The site on adenosylcobinamide-phosphate guanylyltransferase from Eubacteriales poses a problem of mixed chemistry. Its helices and a neighbouring strand present isoleucine, leucine and methionine side chains among charged and polar groups, so a binder must cover nonpolar surface while accommodating groups that are costly to strip of water. All structures and binding effects described here are computed, and none has been measured.

Target sequence: MTVLIIGGAYQGKRKVAENLYADLPRIENLHEIVRKMLKEDKDPLSLADTLCGHVITCDEIGCGIVPIDRADENWRETVGRLCCALAQKADAVVRVIAGVPQFIKGEQP

Starting minibinder, 67 residues: SLQDQIDVKEIVEKNPDFRKKILKKDPPIVGFPAFWEKDGKRYLVYVVYNKKTKELKAEVIAKLAKN

Computed backbone of the complex, before any changes:
Amino acid sequence: MTVLIIGGAYQGKRKVAENLYADLPRIENLHEIVRKMLKEDKDPLSLADTLCGHVITCDEIGCGIVPIDRADENWRETVGRLCCALAQKADAVVRVIAGVPQFIKGEQP
Amino acid sequence: SLQDQIDVKEIVEKNPDFRKKILKKDPPIVGFPAFWEKDGKRYLVYVVYNKKTKELKAEVIAKLAKN
């Protein structure tokens, strides 16, 4: 079973993962794993198959209102592409807003 | 160091996709992520294999949360 949990920073994604999917191994803060892989010239899209069988938390990354450099734009795009690939494989996709889970794909367990 | 402790041969033996990747003609250098456990701690690592030199290496990407 594969679950993707998305939402803004500090919206309670970890708590939702713990409450609803305690029986799954957890990958936290996928967006930071992607950042590190890009800095190290590794392919984050290769994670899509490897992370199956986990509950995965990832911040929703958007464009800021200030200028961003090319590396930050590539990071944001790569997170988005990886999350799309994971969502296609996932049994559930959950968006968390202010601690409240919204099921975009699948049903509450 | 933590890097020097990685048992890359064990990781490859437990990863069936490695064999599929090395049997393909291209590319000459193959990279893939894998899981590695050491002393009750769980890690995400990135394995690189050079088909020409037969060099096999792994690097830690992240220490994972408690499962």

The binder meets the site with three strands and its C-terminal loop. On the first strand, P33 and F35 lie around target T50. On the second, L44 touches target I33 and L47, and Y46 rests against target M37 and K42. On the third, E59 pairs with target K42, while I61 and A62 meet target M37 and I33, respectively.

Each mutant is made from, and compared with, the best design so far, called the incumbent. Residues belong to the binder unless marked as the target's.

## Mutant 1: L44W and Y46W

With L44W and Y46W together, predicted binding is much weaker. W44 keeps the leucine's contacts, adds target I27, T50 and L51, and hydrogen-bonds to that threonine. W46 keeps the tyrosine's partners, while R42 stops packing against target H54. Two bulky indoles may crowd the interface despite the added contacts, though this pair cannot apportion the loss. The starting design remains the incumbent.

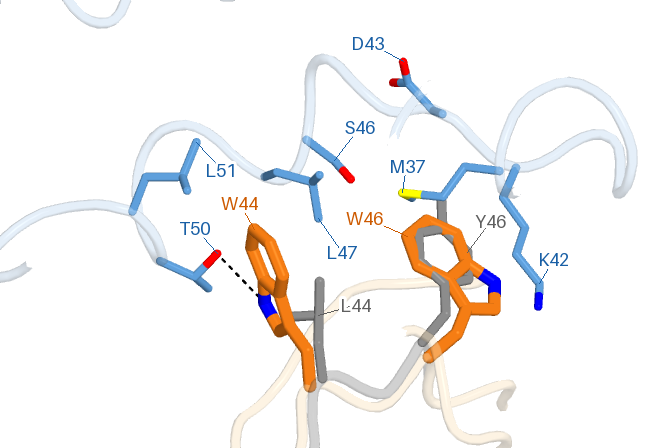
L44W and Y46W near target M37, K42, L47 and T50, with old side chains in gray, new ones in orange and target residues in blue. Each close-up shows one of several predicted models, with close polar atoms joined by dashes; the discussion ignores those that don't recur across predictions.

## Mutant 2: F35T and A65N

The mutant carrying F35T and A65N ranks lower and is set aside. F35 lies against target I27, T50 and H54, whereas threonine only grazes the last two, and R42 again loses its packing. N65 gains a contact with target E28, which plausibly fails to make up for the surface left uncovered.

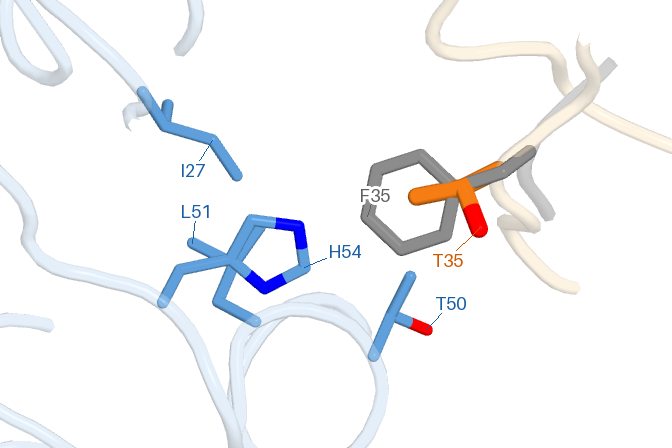
F35T beside target I27, T50 and H54.

## Mutant 3: L64V and A65V

Combining L64V with A65V makes predicted binding stronger. V64 retains target I27 and adds target P25. Where A65 has no steady partner, V65 packs against target R26 and E28 and forms a backbone-to-backbone hydrogen bond with the arginine. Valine favors an extended backbone, which may help the loop align with the target's strand.

Elsewhere, Y46 gains a hydrogen bond to the backbone of target D43, and the V60 backbone gains one to target K36. F35 loses target I27, and R42 loses its hydrogen bond and packing with target H54. Both valines pass into the new incumbent, and neither can be credited alone.

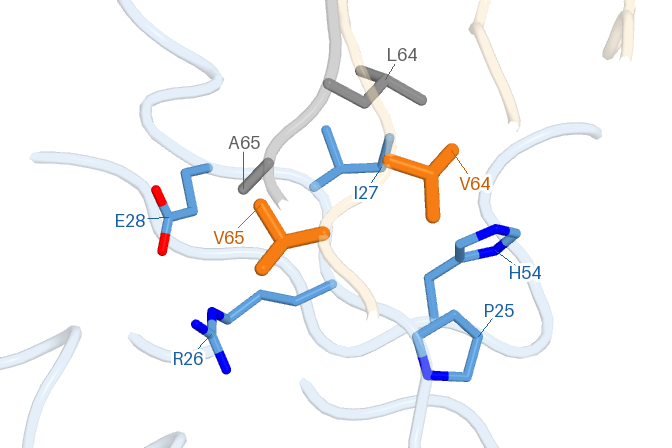
L64V and A65V alongside target P25, R26, I27 and E28.

## Mutant 4: Y46Q and E55T

Y46Q with E55T ranks far below the incumbent. Glutamine still touches target K42 but gives up the tyrosine's packing against target M37 and its hydrogen bond to target D43. Position 55 has no steady contact in either form, so loss of the ring is the likelier cause, although it is not tested separately.

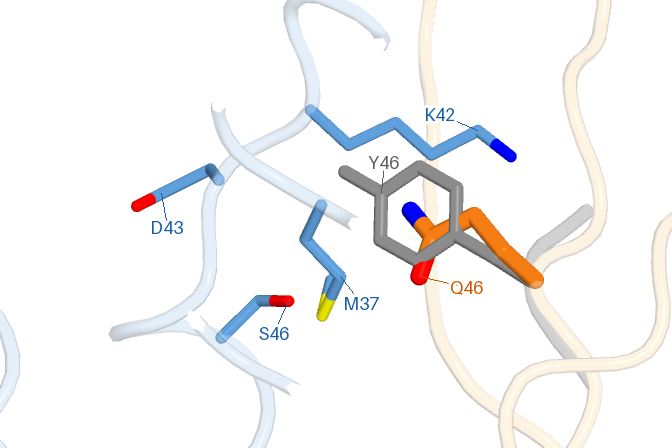
Y46Q near target M37, K42 and D43.

## Mutant 5: I61T and V64Y

After I61T and V64Y, predicted binding is far weaker. T61 stays against target M37 and adds a backbone hydrogen bond to target K36. Y64 keeps the valine's partners and hydrogen-bonds to the backbone of target R26, but V65 loses its own backbone bond and its packing. The large ring may displace its neighbour, and a polar threonine may suit the methionine less well than isoleucine does.

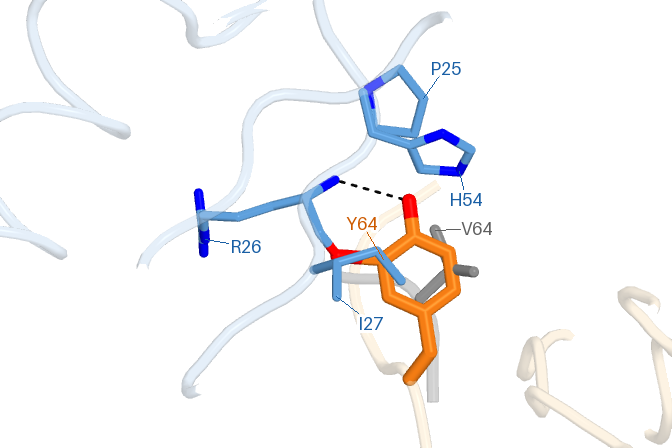
V64Y beside target P25, R26 and I27.

## Mutant 6: L44E

L44E alone ranks far lower. In the incumbent, L44 sits against target L47 and L51. The mutant cannot be placed reliably on the target, so its contacts are unknown, but burying a carboxylate against leucines would be expected to carry a steep desolvation cost.

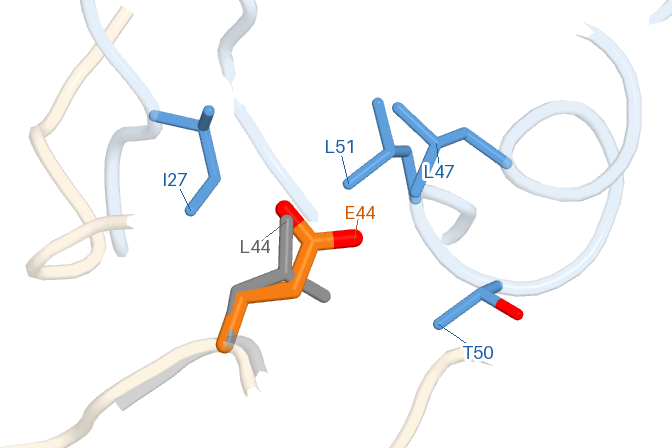
L44E overlaid on the earlier design's pose, near target I27, L47 and L51.

## Mutant 7: Y46W

On its own, Y46W leaves predicted binding about the same, and the incumbent keeps tyrosine. Tryptophan covers target M37 and K42 and touches target D43 without hydrogen-bonding to it, so that bond appears dispensable with this larger ring. The result points to L44W as the main liability in mutant 1, although the background has since changed.

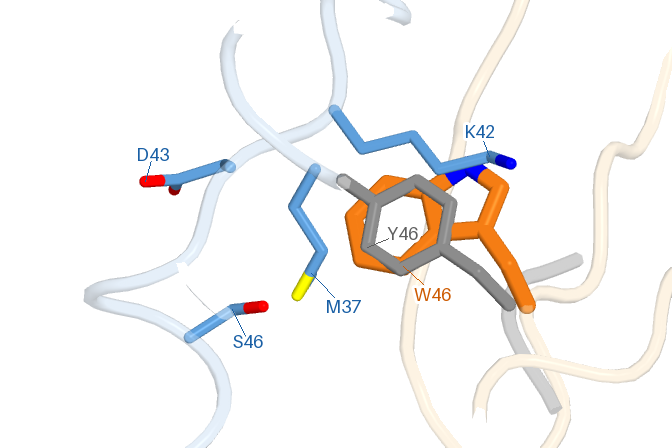
Y46W with target M37, K42 and D43.

## Mutant 8: F35Y

F35Y ranks about level with the incumbent and is not retained. Tyrosine preserves the packing against target T50 and H54, reaches target I27, and hydrogen-bonds to the histidine and the threonine's backbone. Meanwhile L44 loses target L47, and V60 its bond to target K36. These losses, or the cost of dehydrating the hydroxyl, may cancel the gains.

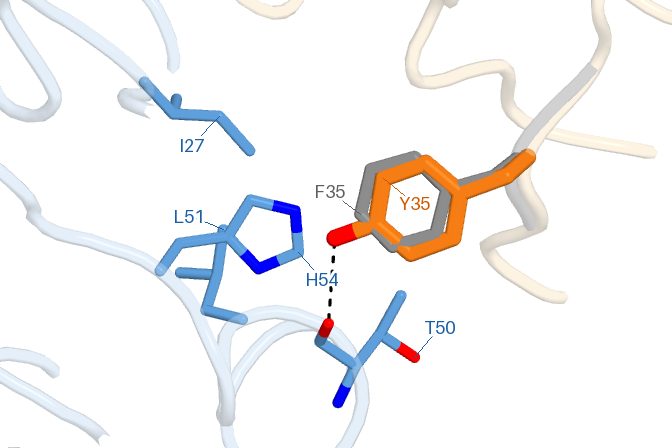
F35Y near target I27, T50 and H54.

## Mutant 9: E59R

Predicted binding is essentially unchanged by E59R. Glutamate forms a salt bridge with target K42 while lying near the like charge of target E40. Arginine reverses the arrangement, apparently trading one combination of attraction and repulsion for another. E59 stays.

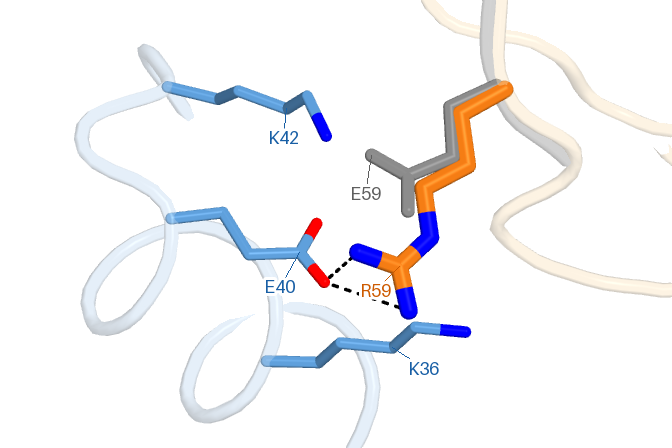
E59R beside target K36, E40 and K42.

## Mutant 10: Y46F and E59L

Together, Y46F and E59L put the design much lower in rank. F46 still covers target M37 and K42 but has no hydroxyl to bond with target D43. L59 gives up the salt bridge and lays a hydrocarbon against charged target E40. Removing both polar interactions may leave this edge of the site poorly satisfied, though either mutation could dominate.

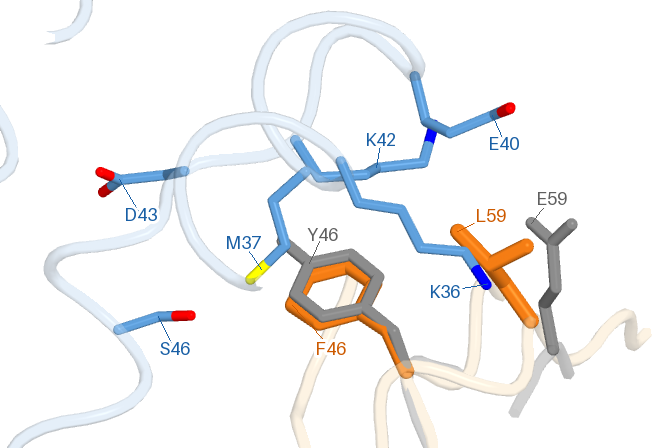
Y46F and E59L near target M37, E40, K42 and D43.

## Mutant 11: E59K

E59K makes no appreciable difference to the ranking, so the incumbent stands. Lysine packs against target E40 and forms a salt bridge with it, replacing the bridge to target K42. As with arginine, the target's adjacent opposite charges seem to offer a partner to either sign.

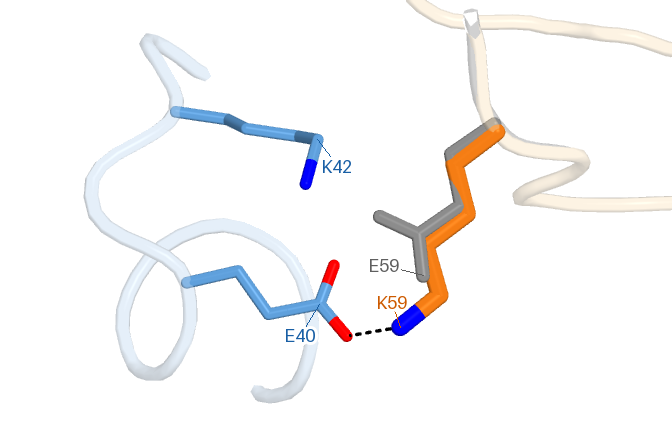
E59K with target E40 and K42.

## Mutant 12: F32L

With F32L, predicted binding is stronger. Neither residue at this first-strand position makes steady contact with the target, and the V60 backbone loses its bond to target K36, so the contacts do not explain the gain. An effect on the binder's own packing is possible. L32 joins the two valines in the new incumbent.

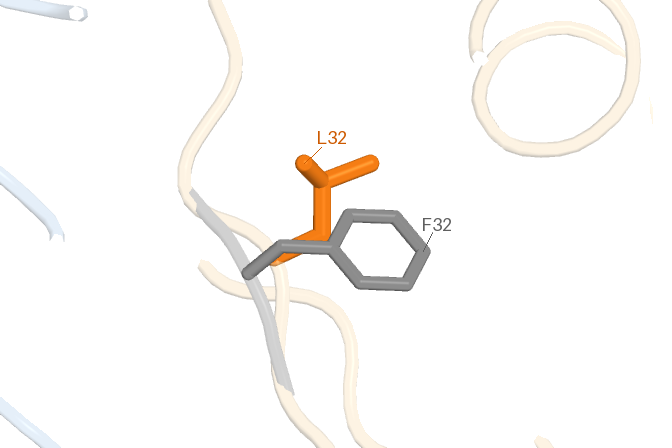
F32L, with no target residue close enough to be drawn.

## Mutant 13: P33N and Y46F

Pairing P33N with Y46F gives much weaker predicted binding. Proline packs against target S46, L47 and T50; asparagine keeps the latter two and hydrogen-bonds to the serine. F46 holds only target K42, L44 loses target L51, and N67 loses a hydrogen bond to the backbone of target A22. The new polar bonds apparently cannot repay these losses. Y46F also appears in mutant 10, which makes it suspect without isolating its effect.

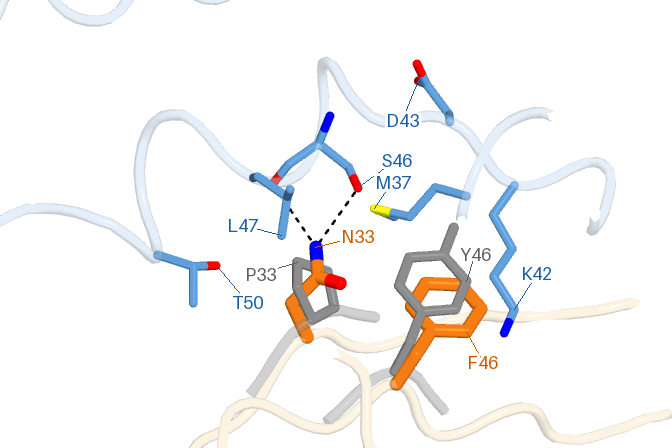
P33N and Y46F near target M37, K42, S46, L47 and T50.

## Mutant 14: P27S and E59D

The P27S and E59D mutant ranks roughly where the incumbent does and is not carried forward. Loop position 27 has no steady target contact with either residue. Aspartate, though shorter than glutamate, preserves the salt bridge with target K42, which may be why little changes.

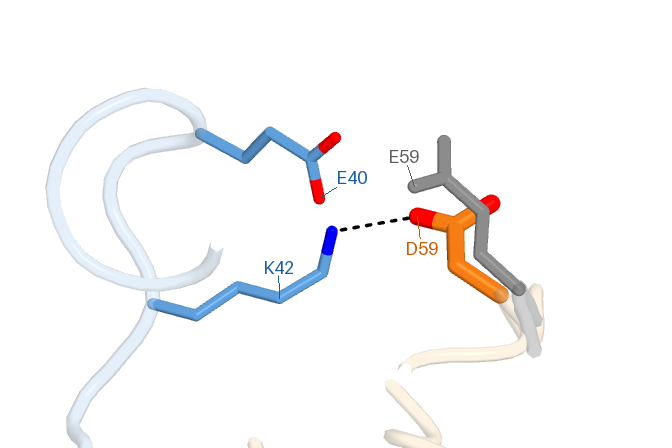
E59D beside target E40 and K42.

## Mutant 15: F35L

Under F35L, predicted binding holds about steady, and phenylalanine stays. Leucine covers the same target residues, T50 and H54, while V64 gains target H54 and L44 loses target L51. Taken with the tyrosine and threonine mutants, this suggests that adequate bulk matters more here than aromaticity.

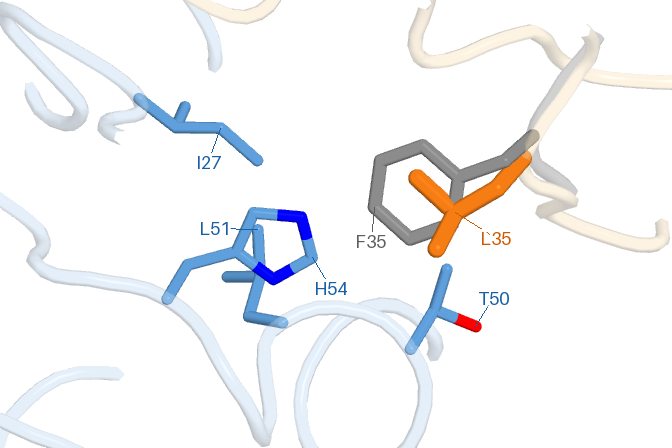
F35L near target T50, L51 and H54.

## Mutant 16: P33L and R42L

P33L combined with R42L ranks far lower. In the incumbent, P33 fits against target S46, L47 and T50, while R42 only brushes target H54. No dependable bound arrangement emerges for the mutant. Losing the compact proline may spoil the fit, but an effect of replacing the charged arginine cannot be excluded.

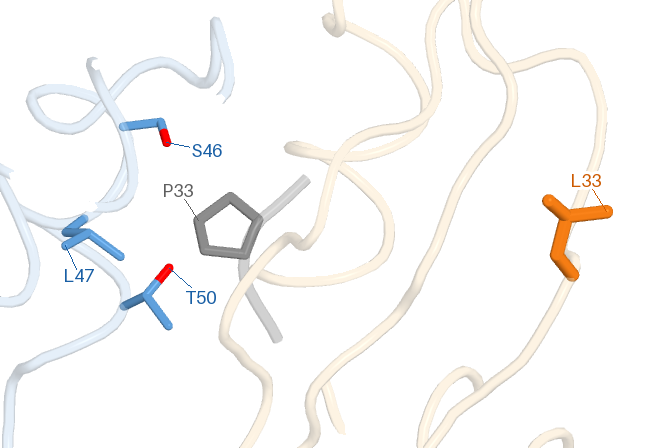
P33L overlaid on the earlier design's pose, beside target S46, L47 and T50.

## What the predictions favor

The best design overall is mutant 12, which carries F32L, L64V and A65V. It ranks higher than the starting design, and its interface is predicted with confidence.

Final sequence: SLQDQIDVKEIVEKNPDFRKKILKKDPPIVGLPAFWEKDGKRYLVYVVYNKKTKELKAEVIAKVVKN

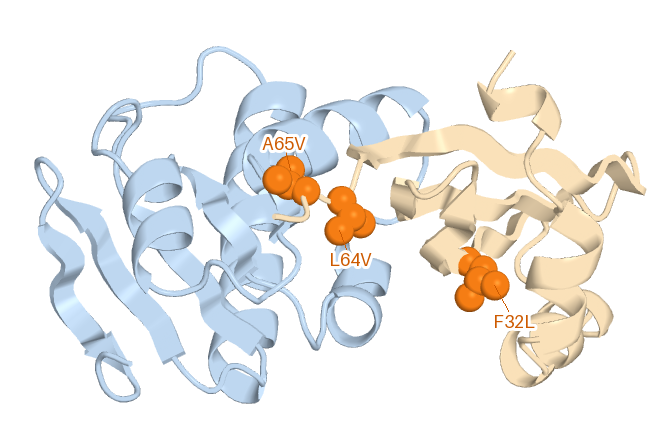
The final complex, with the target in pale blue, the binder in pale orange and side chains that differ from the start as orange spheres.

The predictions favor a nonpolar centre of moderate size, with P33 against target S46, L47 and T50, L44 against target L47 and L51, I61 against target M37, and A62 against target I33. Position 35 accepts phenylalanine, tyrosine or leucine over target T50 and H54. Position 46 does best with tyrosine or tryptophan across target M37 and K42, and position 59 accepts either charge beside target E40 and K42. In the C-terminal loop, the favored pair is V64 and V65, with a backbone hydrogen bond to target R26, while N67 reaches target A22. Leucine is preferred to phenylalanine at position 32, for no evident interfacial reason.

The clearest thing to avoid is a negative charge at position 44. Paired mutations also argue, less directly, against tryptophan at 44, threonine at 35 or 61, glutamine or phenylalanine at 46, leucine at 59, tyrosine at 64 and replacement of P33. Overall, the predictions favor keeping the nonpolar fit and the loop's backbone pairing over adding bulk or side-chain hydrogen bonds.